Client: The target is a HEPN domain-containing protein from Gammaproteobacteria: MTKPSDDELKKALAKAAEMRESGVDSDFIAKSLLSLNYRFEVWQKVVDAAKHYLHSGQATHEHAVLVKALRDAEAIDSRNEEHEPPLGLS

The starting binder is a nanobody, numbered sequentially along its chain: QVQLQESGGGLVQAGGSLRLSCAASGSIYLLVRMGWYRQAPGKQRELVAHSFATGRTNYADSVKGRFTISRDNAKNTVYLQMNSLKPEDTAVYYCNARQFFPDDITYDYWGQGTQVTVSS

A model of the two together, with the target as the first chain:
């Protein structure tokens, strides 16, 4: 299965955010795309950290990166919007 | 945390041109809007222009036809081309960016400002 290109995804996310801000999302397509994409990107960091940890021969630094990535990913399902900032992704 | 860095301000004669730049850096997910505001001494900060991630733009009436906002999404950088400058355009120009996260959470960020002075 092919994934959308980075440009296609950026265009879709920009449009989805616009739909949310304007209140034009009665079928929740934009809400679903934004939520699923954010969760996917957070969990992708866990996958990348796991690969680096295994390829490093289980080095201490890579282990710490993996633990943090996993904690961040698990926290997104229990986020408190009043008191916790969203995770930054790059 | 997102940081905004403006550049390109300065002194210019009436009728002249300047180009402002603002680069965003830090923890960036989805910058849905970047833009420029300005504040003259003794006045409230006012919108100059917005550039939306969709490609839409919005301008204050006082600058339409003279100013053009543009955006380089790859560099997370917004530009303001200011032509036909008037003494009334003299102000500190502030870059603004809005980040959007799931559950309709937004954060606004501001640069430190860059002085634009238009002499007659």
């Amino acid at each position: 299965m092919t994934k959308p290109s980075d440009d296609e995804l950026k265009k879709a996310l920009a449009k989805a955010a616009e739909m949310r801000e304007s209140g034009v999302d009665s079928d929740f397509i934009a809400k679903s795309l934004l939520s699923l994409n954010y969760r996917f990107e957070v969990w992708q960091k866990v996958v990348d950290a796991a690969k680096h940890y295994l390829h490093s021969g289980q080095a201490t630094h890579e282990h710490a990166v993996l633990v943090k990535a996993l904690r961040d990913a698990e926290a997104i399902d229990s986020r408190n919007e009043e008191h916790e900032p969203p995770l930054g992704l790059s | 945390q997102v940081q905004l860095q403006e550049s390109g301000g300065g002194l210019v004669q009436a009728g002249g041109s300047l180009r402002l730049s603002c680069a965003a850096s830090g923890s960036i997910y989805l910058l849905v809007r970047m833009g420029w505001y300005r504040q003259a001494p003794g006045k409230q900060r006012e919108l100059v222009a917005h550039s939306f991630a969709t490609g839409r733009t919005n301008y204050a009436d006082s600058v339409k036809g003279r100013f053009t906002i543009s955006r380089d999404n790859a560099k997370n950088t917004v530009y303001l081309q200011m032509n036909s400058l008037k003494p009334e355009d003299t102000a500190v120009y502030y870059c603004n960016a809005r980040q959007f996260f799931p559950d309709d959470i937004t954060y606004d960020y501001w640069g430190q400002g860059t002085q634009v002075t238009v002499s007659s």

Consultant: All structures and binding effects here are computational predictions, not experimental measurements.

Client: Explain what F101V+D104N does to the nanobody's binding.

Consultant: It greatly impairs predicted binding, so the starting design remains the baseline. There, in the binder's CDR3 loop, F101 lies against target Y38 and P86, and D104 forms a salt bridge with target R20. The variant has no reliable bound structure, perhaps because it gives up both an aromatic ring and a charge.

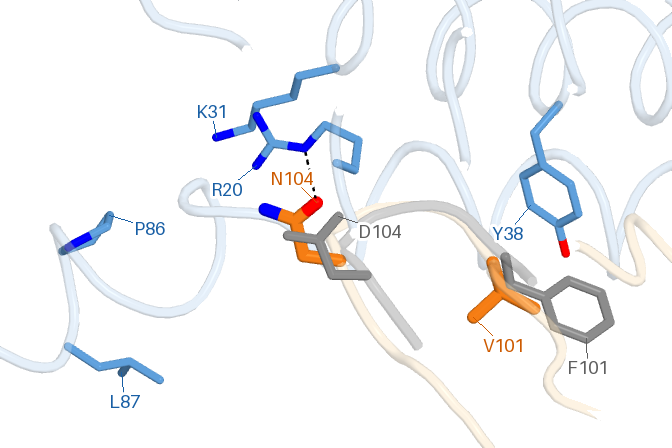
F101V+D104N near target R20, Y38 and P86, with old side chains gray, new ones orange and target residues blue. Each close-up shows one of several predicted models, with close polar atoms joined by dashes; the discussion ignores those that don't recur across predictions.

Client: Can I28L+T54L+F100Y be regarded as beneficial for engaging the target?

Consultant: No, it is predicted to be inconsequential, and the baseline stays. In CDR1, I28L loses a backbone hydrogen bond to target L89. In CDR2, T54L trades a hydrogen bond to target E18 for packing against K11 and K15. F100Y keeps target A17 and L34 but leaves R20 and E21. Gains and losses may cancel.

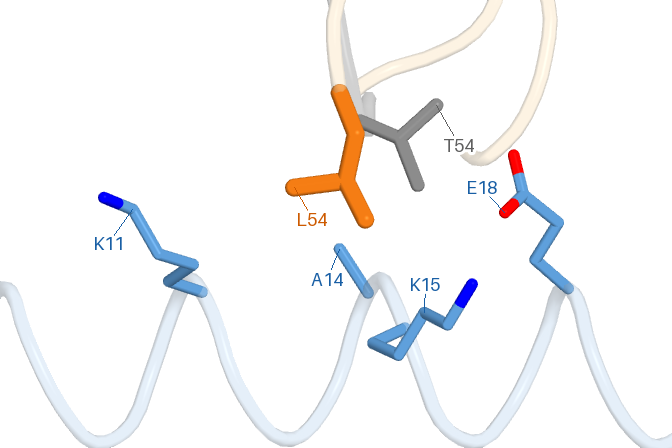
T54L beside target K11, A14, K15 and E18.

Client: Would A53L+D104N bind more weakly than the baseline, or more strongly?

Consultant: More weakly, the prediction says. Binder L53 reaches target A14, which alanine only grazed. Binder N104 still rests against target R20, but its neutral amide cannot form the salt bridge, a loss that may outweigh the added packing.

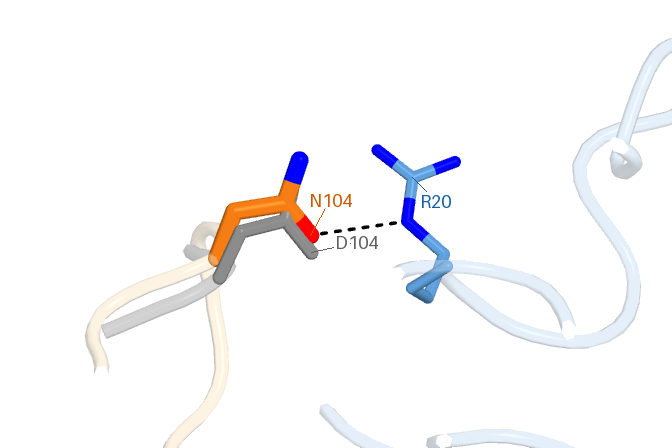
D104N beside target R20.

Client: Can V32Q+F100D out-bind the baseline?

Consultant: No, it is predicted to fall far short, with no dependable placement. Binder V32 only brushes target A17, but F100 sits among target A17, R20, E21 and L34. Aspartate would remove that broad nonpolar contact and put negative charge near E21, though either replacement could contribute.

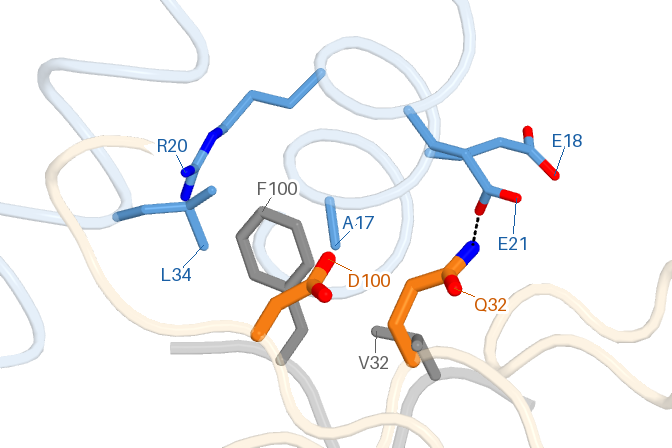
V32Q+F100D among target A17, R20, E21 and L34.

Client: How does Y29W+V32T+T54A alter recognition of the target?

Consultant: Predicted recognition improves, and this design becomes the baseline. In CDR1, W29 keeps tyrosine's packing against target Y38 and L89, adds L34, and hydrogen-bonds to E41 instead of N37. Binder T32 makes only glancing contact, while A54 keeps target A14 but loses E18. The larger ring may fill the space better, but its effect is not isolated.

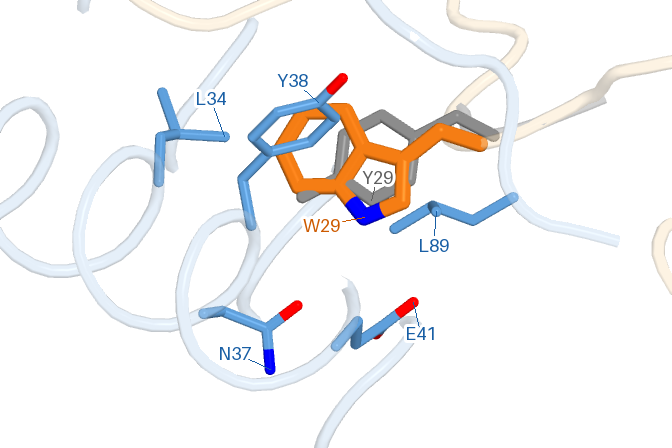
Y29W among target L34, N37, Y38, E41 and L89.

Client: With F100R+F101Y, does the binder still hold on as well?

Consultant: No, it is expected to hold on far less well. The baseline's F100 covers the target patch around A17 and L34, and its F101 meets target Y38, P86 and L87. Making both more polar may disrupt that packing, but there is no trustworthy structure to show how.

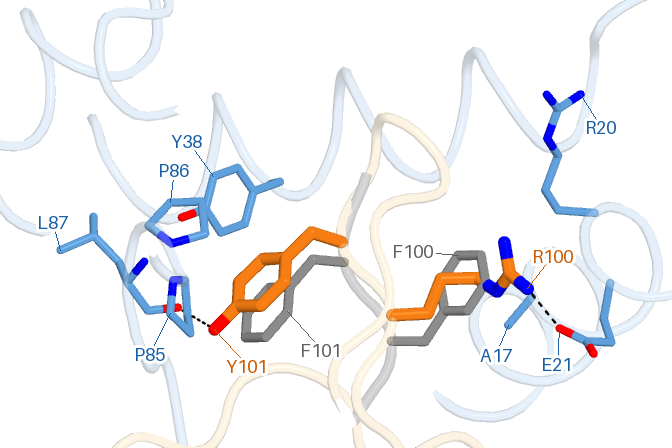
F100R+F101Y near target A17, E21, Y38 and P86.

Client: What does F100R+P102T do to binding?

Consultant: It enhances predicted binding and becomes the baseline. Binder R100 keeps packing against target A17 and E21 and adds a salt bridge to E21, which suits arginine's long stem and positive tip. Binder T102 retains target Y38 but leaves S35. The nanobody also shifts: W29 now meets target K10 and L13, T32 settles against target A17, and S27 and I28 release the target's tail. The new charge pair or a loop freed of proline could be responsible.

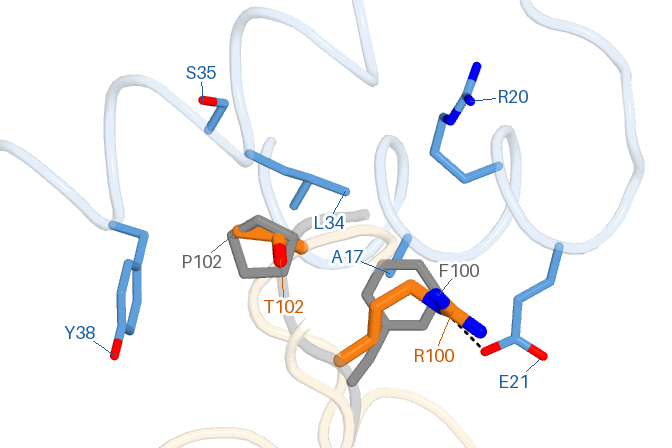
F100R+P102T near target A17, E21, S35 and Y38.

Client: Is T102I+I105L beneficial for engagement?

Consultant: No, it is predicted to be highly detrimental, leaving no convincing bound arrangement. Binder T102 and I105 both lean on target Y38. The replacements are hydrophobic, so the fit may depend on exact shape or threonine's hydroxyl more than on greasiness.

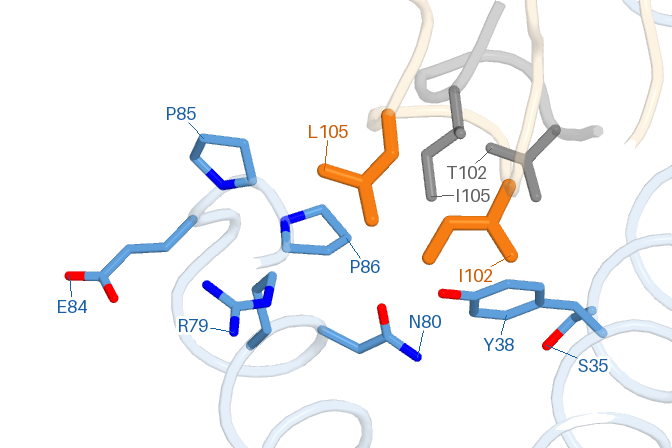
T102I+I105L near target S35, Y38 and P86.

Client: Would F101Y+D103E make binding weaker or stronger?

Consultant: Much weaker, by prediction. Binder E103 preserves the salt bridge to target R20, but Y101 lies against target L89 instead of Y38, and binder R98 loses its packing against target E21. An added hydroxyl and a longer acid look conservative, yet together they may unsettle CDR3.

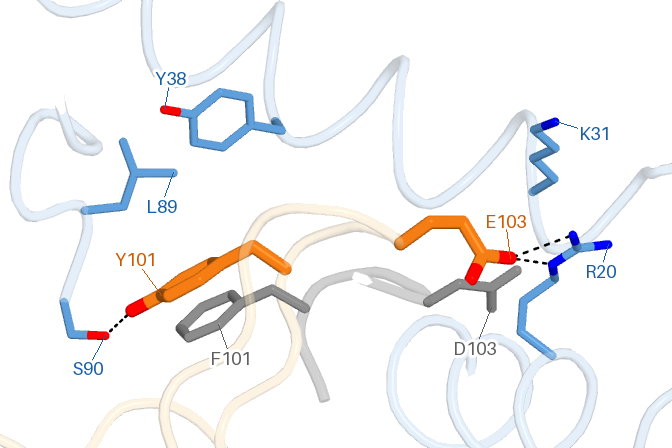
F101Y+D103E near target R20, Y38 and L89.

Client: Can L30Q+R98G+D103Q bind better than the baseline?

Consultant: No, its computed binding falls far short, and its position is uncertain. In the baseline, L30 touches target L13 and A14, R98 pairs with target E21, and D103 with target R20. The replacements make a nonpolar contact polar and remove both charges, any of which could hurt.

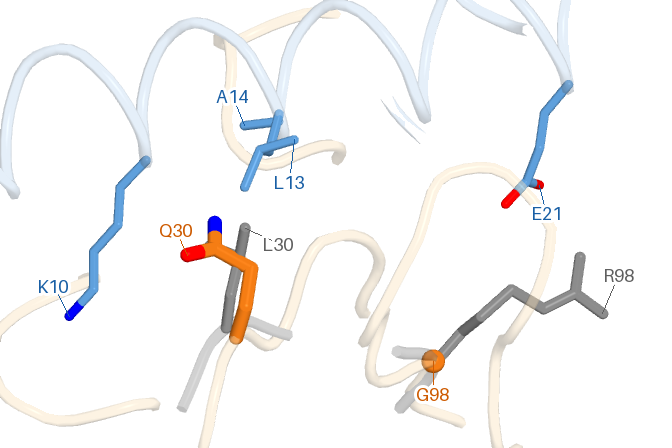
L30Q+R98G laid onto the baseline's pose, near target K10, L13, A14 and E21.

Client: How does T32I+R56Y+F101Y change recognition?

Consultant: Modelled recognition worsens sharply. Binder I32 adds contact with target E18, and Y101 stays on target Y38. However, Y56 loses arginine's hydrogen bonds to target E18 and S22, and binder A54 leaves target A14 and K15. The new side chains may push CDR2 out of register with the helix.

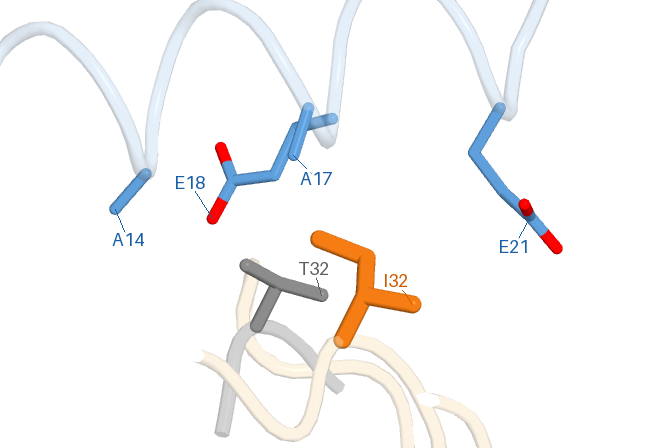
T32I near target A14, A17, E18 and E21.

Client: Does L30D+A54F hold the target as well as the baseline does?

Consultant: No, its predicted hold is far poorer, with no credible docked structure. Binder L30 covers target L13 and A14, and A54 fits against target A14, K15 and E18. Aspartate probably suits that nonpolar patch badly, and phenylalanine may crowd the helix.

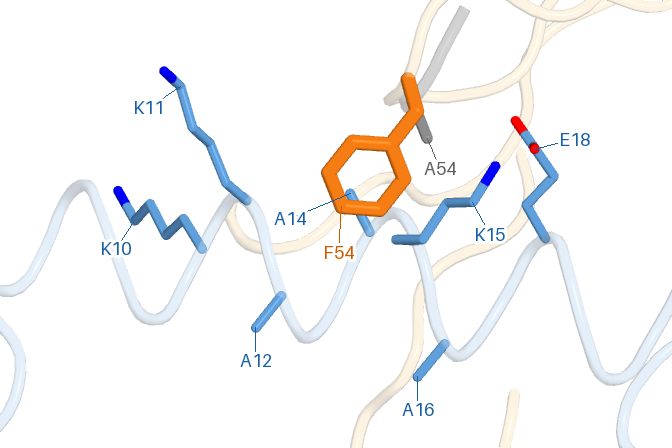
A54F laid onto the baseline's pose, near target A14, K15 and E18.

Client: Explain the effect of W29Y+R100Y on binding.

Consultant: It severely impairs predicted binding. Binder Y29 sits by target N37, Y38 and E41, away from tryptophan's partners K10 and L13. Binder Y100 meets target A17 and L34 but cannot form a salt bridge to E21, and binder R33 loses its bridge there too. That lost charge pairing plausibly contributes.

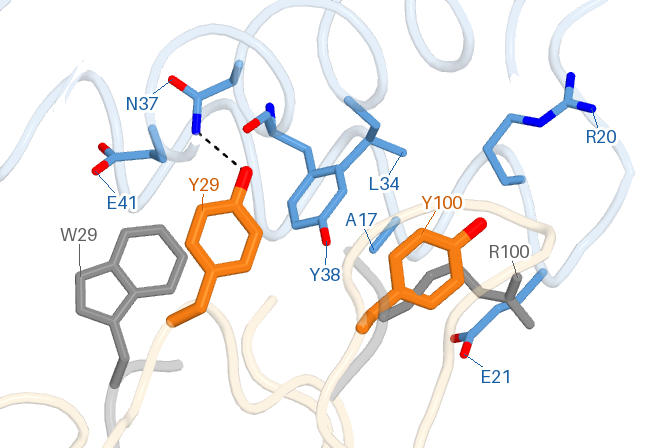
W29Y+R100Y near target A17, E21, L34, N37 and E41.

Client: Can W29Y+T32V be considered beneficial?

Consultant: No, it is computed to be very detrimental, and no clear binding position emerges. It restores starting residues where W29 meets target K10 and L13 and T32 meets target A17. Since R100 is retained, at least one of those earlier CDR1 replacements appears to matter.

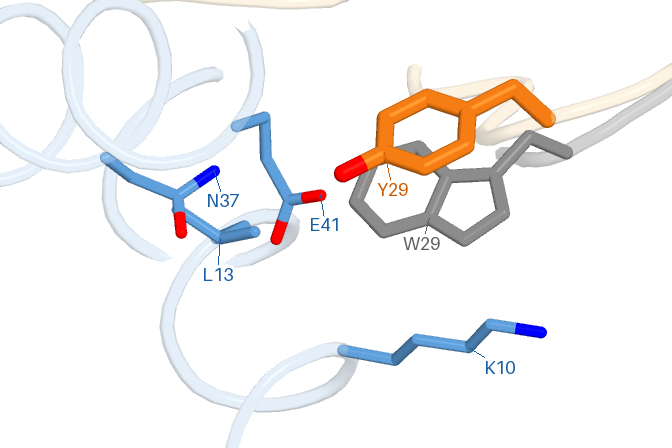
W29Y laid onto the baseline's pose, near target K10, L13, N37 and E41.

Client: Would R56G+Y107E be a weaker binder or a stronger one?

Consultant: Stronger, according to the prediction, so it becomes the baseline. Binder G56 keeps the backbone hydrogen bond to target E18 while giving up arginine's packing there and its bond to S22. Binder position 107 has no lasting target contact before or after. The contacts do not explain the gain.

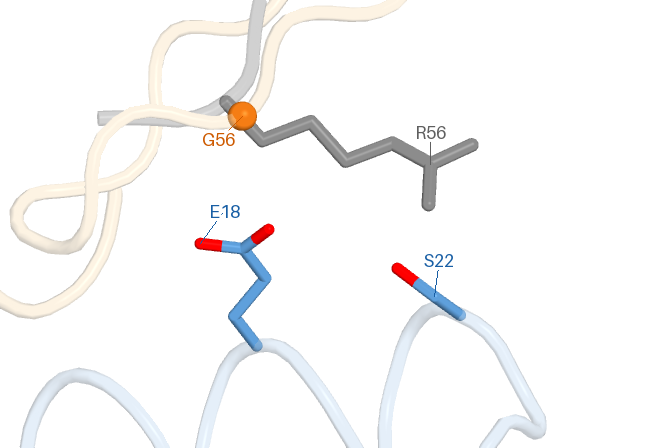
R56G beside target E18 and S22.

Client: Can R33S+D104N out-bind that baseline?

Consultant: No, it is predicted to fall short. Binder S33 loses arginine's salt bridge to target E21, and L30 slips off target L13 and A14. Binder D104 had no stable contact and N104 merely skims target E81, so R33S seems the likelier cause.

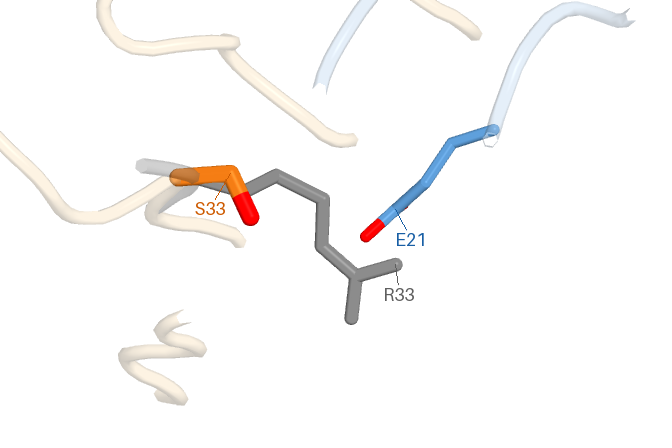
R33S beside target E21.

Client: How does R33L+G56K+D103Y affect recognition?

Consultant: Predicted recognition becomes much worse. Binder K56 hydrogen-bonds to target S22, and Y103 spreads over target R20, A30, K31 and L34. But the salt bridges from binder positions 33 and 103 vanish, F101 and I105 leave target Y38, and R100 approaches the like-charged target R20. The added contacts apparently cannot compensate.

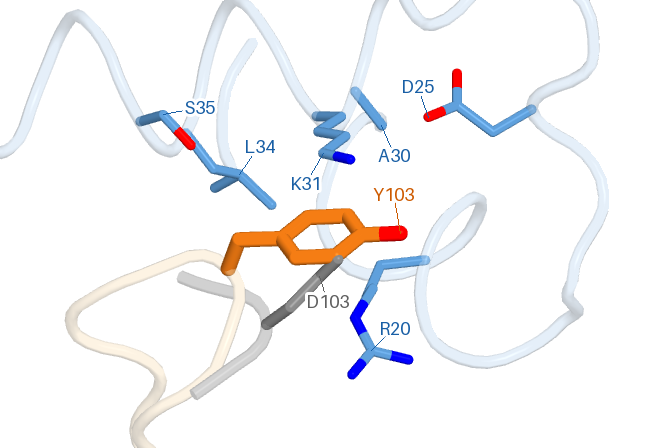
D103Y among target R20, A30, K31 and L34.

Client: Does R33H+R100Y still grip the target as well as before?

Consultant: No, it is expected to grip far less well. Binder H33 scarcely reaches target E21, and Y100 covers target A17, R20, E21 and L34 without supplying a charge. Both positions lose their salt bridges to E21, suggesting that ring packing is a poor substitute here.

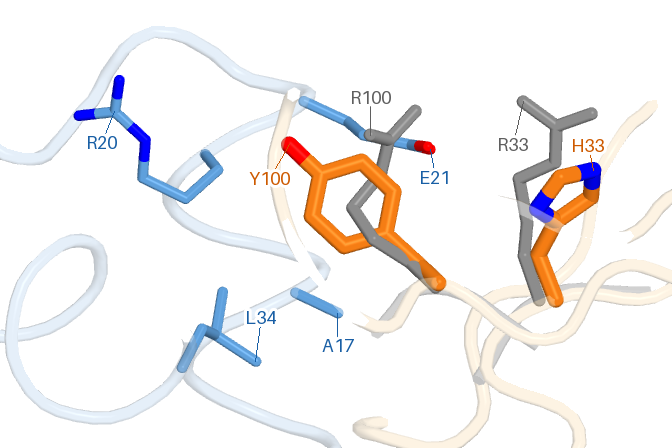
R33H+R100Y near target A17, R20, E21 and L34.

Client: Which design is best overall?

Consultant: The one carrying Y29W+V32T+T54A+R56G+F100R+P102T+Y107E. Its interface is modelled with confidence, and it is predicted to bind far better than the start: QVQLQESGGGLVQAGGSLRLSCAASGSIWLLTRMGWYRQAPGKQRELVAHSFAAGGTNYADSVKGRFTISRDNAKNTVYLQMNSLKPEDTAVYYCNARQRFTDDITEDYWGQGTQVTVSS

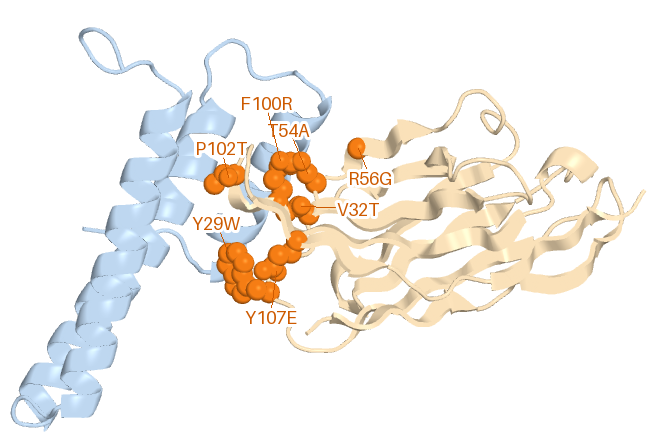
The final complex, with the target pale blue, the binder pale orange and side chains that differ from the start as orange spheres.

Client: What does this target want from a binder?

Consultant: The predictions favor matched charges: binder R33, R98 and R100 around target E21, and binder D103 opposite target R20. Along the same helix, they favor hydrophobic W29 and L30 over target K10 and L13, compact T32 and A54 against target A17 and A14 respectively, and F52 and the G56 backbone at target E18. Binder F101, T102 and I105 gather on target Y38.

They disfavor removing those salt bridges, making binder position 30 polar, putting a large ring at 54, or reshaping the residues on target Y38. Every design containing F101Y is predicted to fare far worse. Because the replacements come in groups, these preferences are firmer for the combinations than for any single residue.